Substitutions in a minibinder against a bacterial J domain-containing protein

Target, a bacterial J domain-containing protein: MKNVYKDYYKILGISKDASIEEIKKAYRNLVKIYHPDLSRTKETEEMLKTINEAYKTLSNPKLREQYDKQIKDILEKPEENILSKVVKSITKNINIVVGEIQRFLEEISTDKILETLSNEELLQRLHFSDNEMVKIAALKVIKQRKKRSLIPYLIEIAQSSTTPNNLKEQIMKTLKELGYKNI

Starting binder: EDDDDDDDDDESEEARKERKKWLKKLKKFREKLRDALANSGGVDPETIELLKPIAKALEFFMDLLIV

All structures and changes in binding described here were computed, not measured.

The first variant, D2→S + A15→H + A36→I, increased predicted affinity and became the running best. On binder helix 2, A36 had only grazed target I94, whereas the larger isoleucine lay against both I94 and V97. H15 kept alanine's contact with target T116 and added a hydrogen bond to its backbone, while position 2 made no lasting contact either way. Both new interactions plausibly helped, but the pose also shifted, so neither could take sole credit.

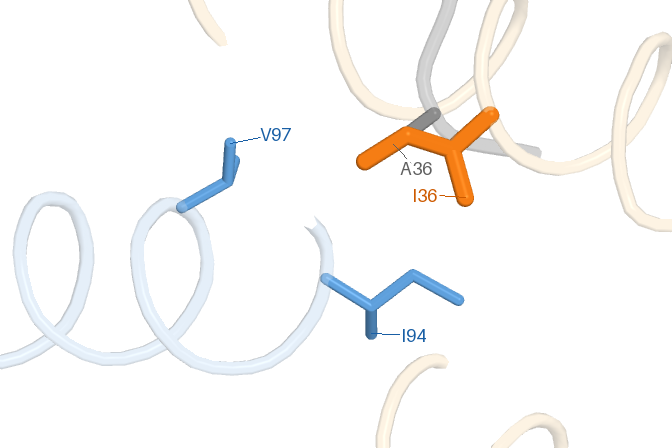
A36→I beside target I94 and V97, with the old side chain gray, the new one orange and target residues blue. In every panel, a dashed line is a polar contact in that particular model; the discussion ignores those that don't recur across predictions.

The predicted effect of R19→K + T47→A + I66→S was much weaker binding. On helix 2, K19 preserved the salt bridge to target E121 but lost both of arginine's hydrogen bonds to T116, perhaps because lysine offers fewer donors. On helix 3, A47 hardly reached target I94, which threonine had rested against. A new backbone hydrogen bond from S66 to target R125 apparently did not compensate.

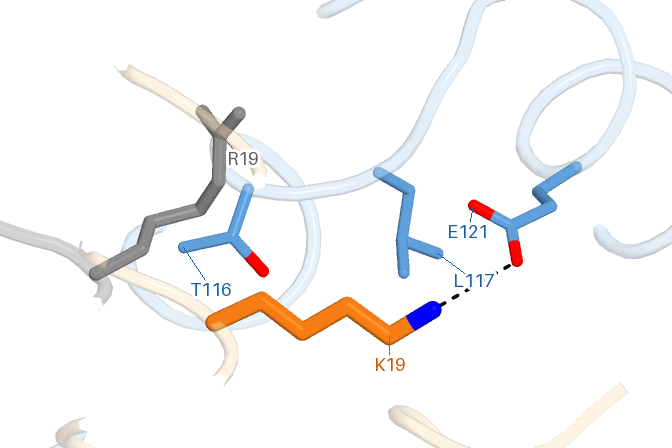
R19→K with target T116, L117 and E121.

Once V43→L + T47→M + I54→L was made, the modelled interaction stayed about as strong as in the running best, which was retained. Loop residue 43 traded target I90 for I94, and M47 continued to touch I94. On helix 3, L54 kept target V98 and I101 but let go of Q102. This hydrophobic stretch seemed to accept several nonpolar shapes.

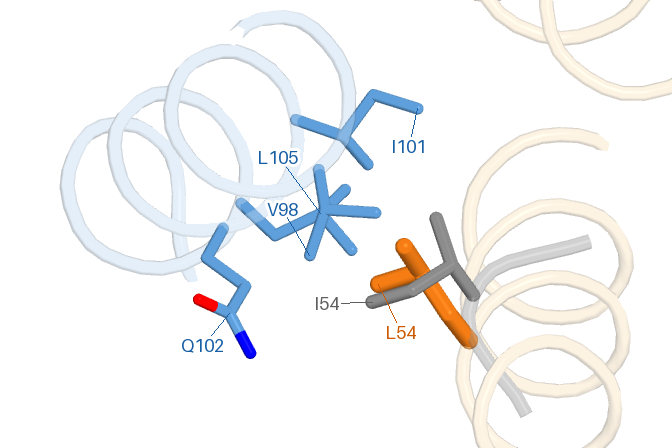
I54→L with target V98, I101, Q102 and L105.

F29→V + L64→Q + V67→S was predicted to be far worse than the running best. The variant could not be placed reliably on the target, so its contacts were unknown. Previously, F29 on helix 2 had covered target E100, I101 and F104, L64 on helix 3 had sat against T110, I113 and V134, and the terminal V67 had touched Q124, R125 and S129. Shrinking one hydrophobic side chain and making two others polar probably removed too much nonpolar contact.

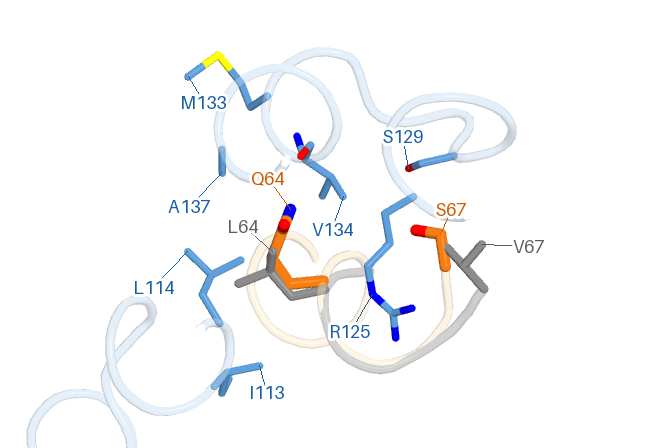
L64→Q and V67→S laid onto the earlier design's pose, near target I113, L114, R125 and V134.

Variant H15→R + R19→L + L65→F gave a large predicted loss of affinity. R15 reproduced histidine's contacts with target T116. L19 still touched T116 and L117, but its hydrocarbon side chain could form neither the hydrogen bonds to T116 nor the salt bridge to E121. Near the end of helix 3, F65 stayed on target I113 but lost the backbone hydrogen bond to R125. As with lysine, the result suggested that arginine's polar interactions mattered at position 19.

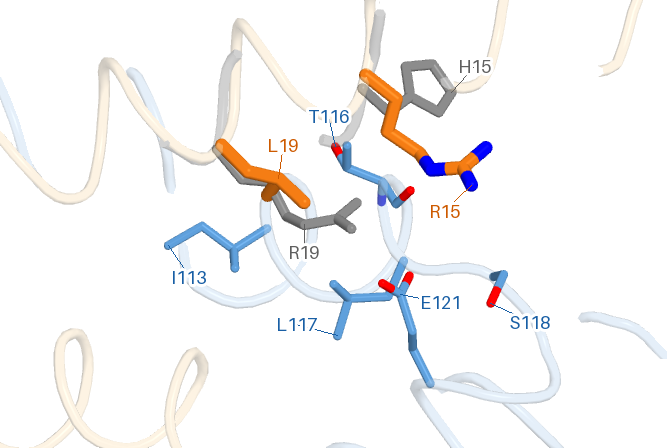
R19→L and H15→R with target T116, L117 and E121.

K32→A + D63→H + L65→P was classed as strongly affinity-reducing in the prediction, and no trustworthy complex emerged. On helix 2, K32 had touched target V97 and formed a salt bridge with E100, which alanine could not do. D63 had hydrogen-bonded to target N131, and L65 had contacted I113 and R125. Proline lacks a backbone amide hydrogen and may have distorted the end of helix 3.

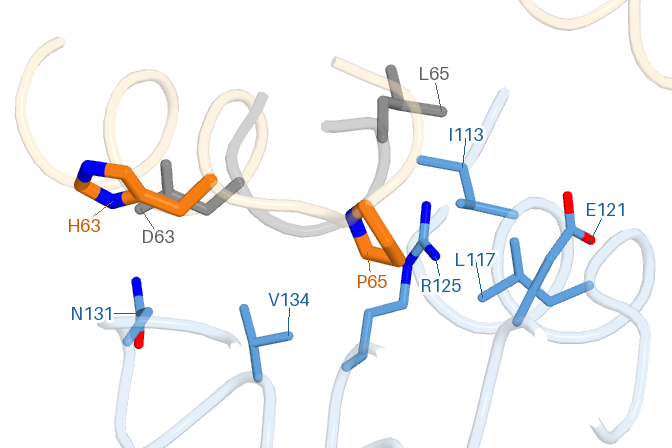
D63→H and L65→P laid onto the earlier design's pose, near target I113, R125 and N131.

Following L26→M + F29→W + D63→E, predicted affinity decreased. M26 touched target F104 as leucine had, but W29, despite its larger ring, lost F104 and kept only E100 and I101. E63, one carbon longer than aspartate, gave up the hydrogen bond to target N131. The salt bridges from binder R19 and K32 also disappeared, suggesting that the added bulk had disturbed the fit more widely.

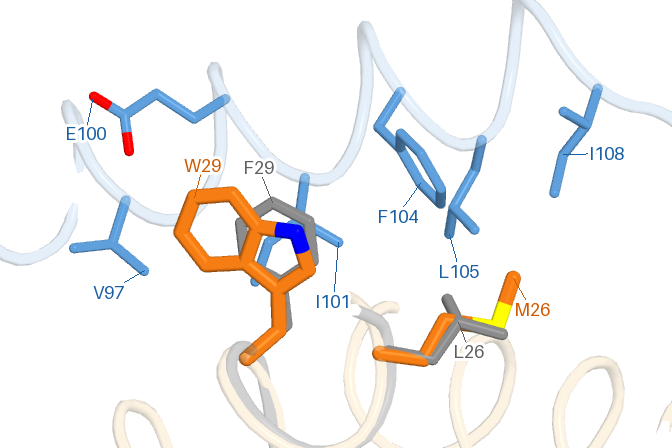
F29→W and L26→M, with the old binder laid onto the new pose, near target E100, I101 and F104.

R16→K + F60→Y + V67→T was expected to weaken binding. On helix 3, Y60 kept contact with target T110, M133 and V134 and added a hydrogen bond to T110, but neighboring binder F61 lost its own contact with T110. T67 only brushed target Q124 and R125, where valine had sat closely, and K16 lost arginine's faint contact with E121. An extra hydrogen bond was thus no guarantee of a better prediction.

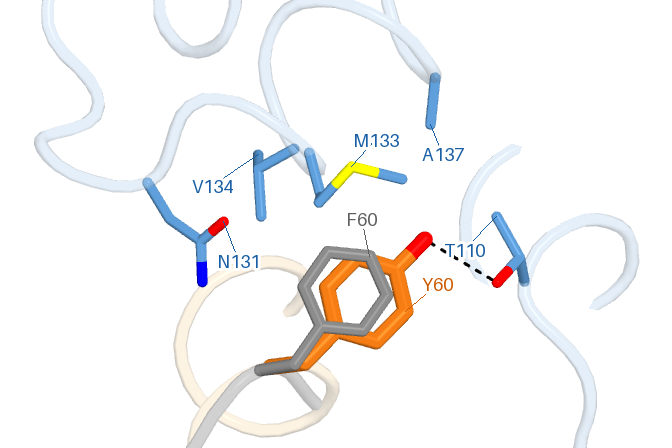
F60→Y with target T110, M133 and V134.

With D3→Q + K25→R + L64→R, the modelled interaction was severely undermined, leaving no dependable placement to inspect. D3 on helix 1 had been marginal, and arginine preserved the charge of K25, which had rested on target F104. The likeliest cause was therefore R64, which put a charge where leucine had met the nonpolar target residues I113 and V134.

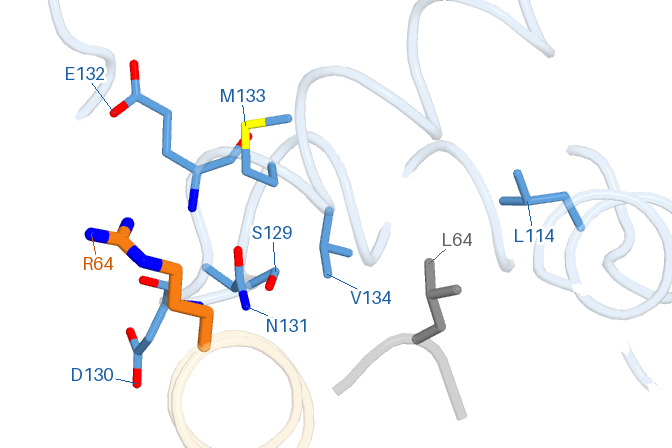
L64→R laid onto the earlier design's pose, near target L114, N131, M133 and V134.

S12→R + F29→Y + I54→L was predicted to outperform the running best and replaced it. Y29 kept all three of phenylalanine's partners, target E100, I101 and F104, which tryptophan had not managed. L54 again touched V98 and I101, while R12 on helix 2 came just within reach of target S118, where serine had made no lasting contact. Elsewhere, binder R16 and D44 gained salt bridges to target E121 and K10, and L26 reached I108. These indirect gains may explain the improvement, especially since I54→L had already appeared in a neutral variant.

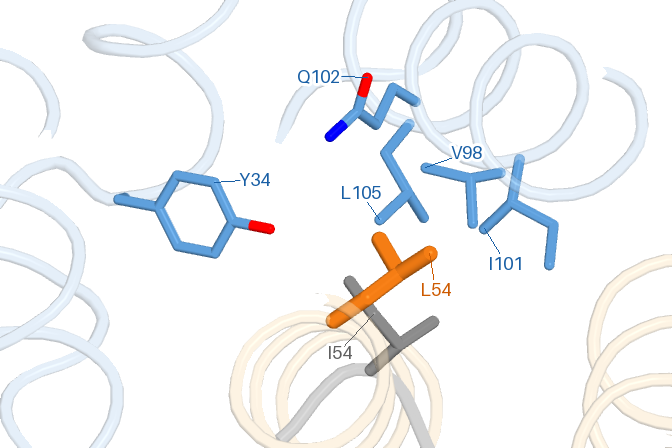
I54→L with target Y34, V98, I101 and Q102.

Variant S40→N + L65→A + I66→K came out roughly level in predicted affinity and was not carried forward. Loop position 40 stayed clear of the target. A65 still touched target I113 but lost its backbone hydrogen bond to R125, which the backbones of binder D63 and K66 now engaged instead. A full leucine at 65 seemed dispensable in this setting.

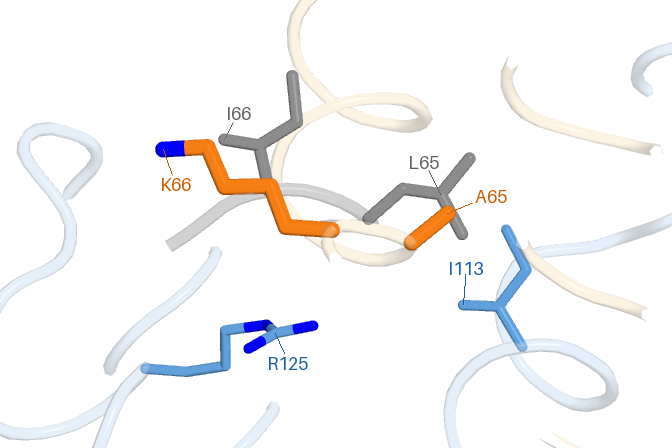
L65→A and I66→K with target I113 and R125.

The prediction marked E46→N + L54→M + L65→E as strongly affinity-reducing. On helix 3, N46 stayed against target K6 and D7 but lost the hydrogen bond to the D7 backbone. M54 added target Q102 to leucine's partners, and E65 kept the old contacts, though it placed a charge beside hydrophobic I113. That mismatch and the loss of the salt bridge from binder R16 may have contributed, but the contacts did not fully explain so large a drop.

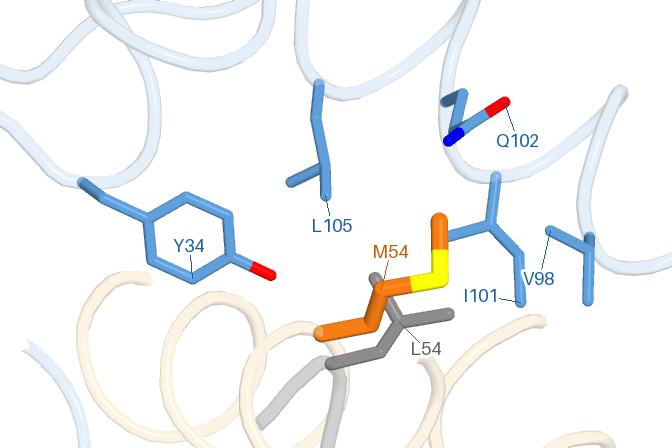
L54→M with target V98, I101 and Q102.

Predicted affinity fell sharply following Y29→V + I36→L + L50→G. V29 reached only target I101, abandoning E100 and F104. G50, with no side chain, lost leucine's contacts with target K10 and M47, and its flexibility may also have loosened helix 3. L36 kept target I94 and V97 and added N93, making it the least likely culprit.

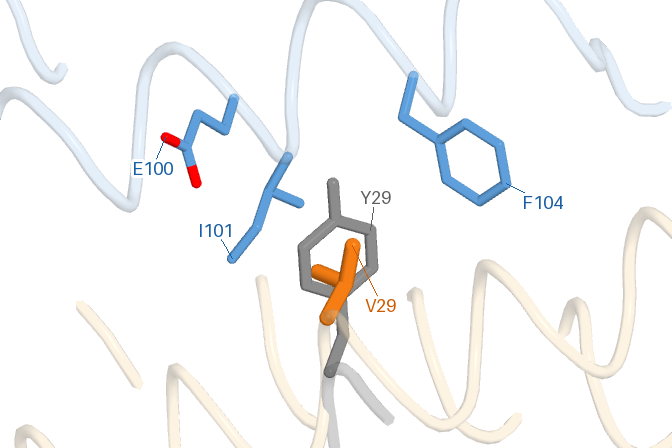
Y29→V with target E100, I101 and F104.

The computed effect of K25→L + D44→S + L54→V was weaker binding. L25 still touched target F104, and the smaller V54 still reached V98 and I101. The clearest change was in the loop, where uncharged S44 lost the salt bridge to target K10. Binder T47 and L50 also parted from K10, and E46 lost its hydrogen bond to target D7, suggesting that D44 had helped hold this patch together.

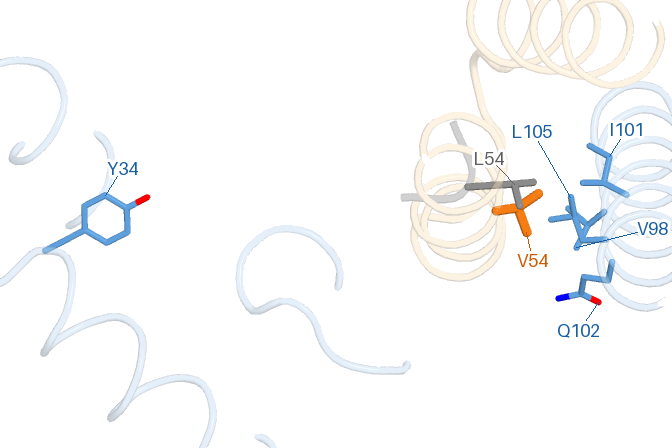
L54→V with target V98 and I101.

Once E1→D + L58→E + L64→F was made, the modelled interaction was much poorer. Position 1 lost only a glancing contact with target S149. L58 on helix 3 had lain loosely beside target I101 and L105, and glutamate found no partner in that nonpolar setting. F64 gained target L117 but lost T110, and the pose shifted, with binder L26 leaving I108 and L33 leaving I101. Either the charge or the bulky ring could have been responsible.

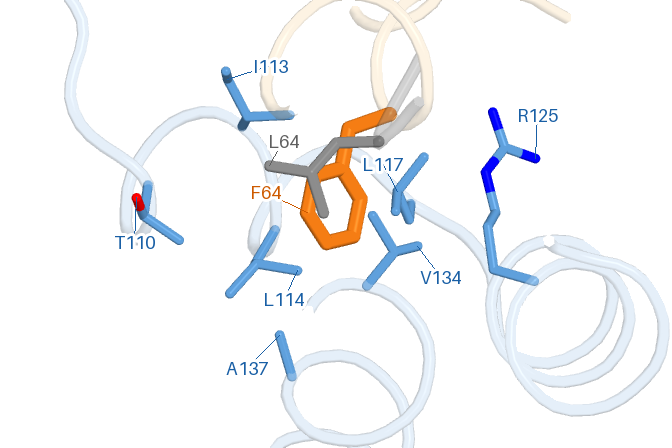
L64→F with target T110, I113, L114, L117 and V134.

E1→W + K25→R + I66→Q was predicted to match the running best, which stayed in place. W1 made no lasting contact, Q66 skimmed target R125 as isoleucine had, and R25 rested on target F104 like lysine. This tolerance of R25 supported the inference that L64→R had caused the earlier collapse.

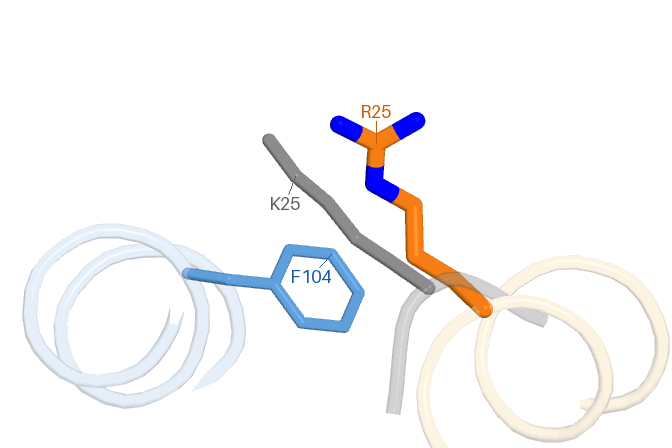
K25→R with target F104.

The best design overall carried D2→S + S12→R + A15→H + F29→Y + A36→I + I54→L. It was predicted to bind better than the starting binder, with a confidently modelled interface.

Final binder: ESDDDDDDDDEREEHRKERKKWLKKLKKYREKLRDILANSGGVDPETIELLKPLAKALEFFMDLLIV

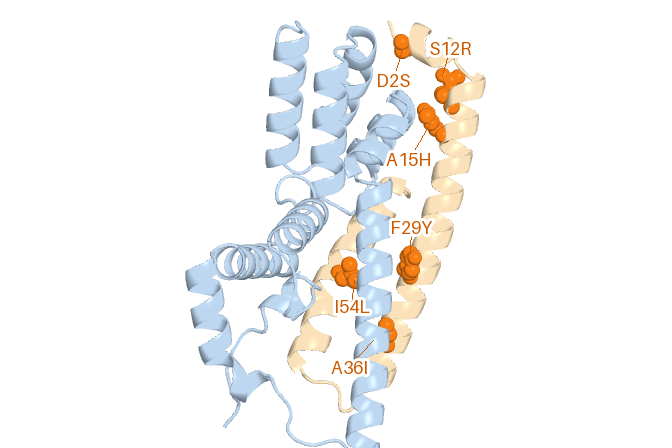
The whole final complex, with the target pale blue, the binder pale orange and side chains that differ from the start as orange spheres.

Although substitutions were always tested in groups, the predictions favored a long hydrophobic face on binder helices 2 and 3. Binder W22, L26, Y29, L33, I36 and L54 covered the target stretch from I94 to I108, with phenylalanine or tyrosine preferred at 29 and a sizeable aliphatic side chain at 36. Binder F60, F61 and L64 covered the region around target T110, I113 and V134, and every variant that replaced L64 fared far worse.

Around that face, the predictions favored specific polar partners: binder R19 for target T116 and E121, R16 for E121, a hydrogen-bonding residue at 15 for T116, K32 for E100, D44 for K10 and D63 for N131. They argued against valine or tryptophan at 29, a polar or bulkier residue at 64, charges beside nonpolar target surfaces at 58 and 65, and glycine or proline substitutions in helix 3. Binder positions 1, 40 and 66 appeared the most forgiving.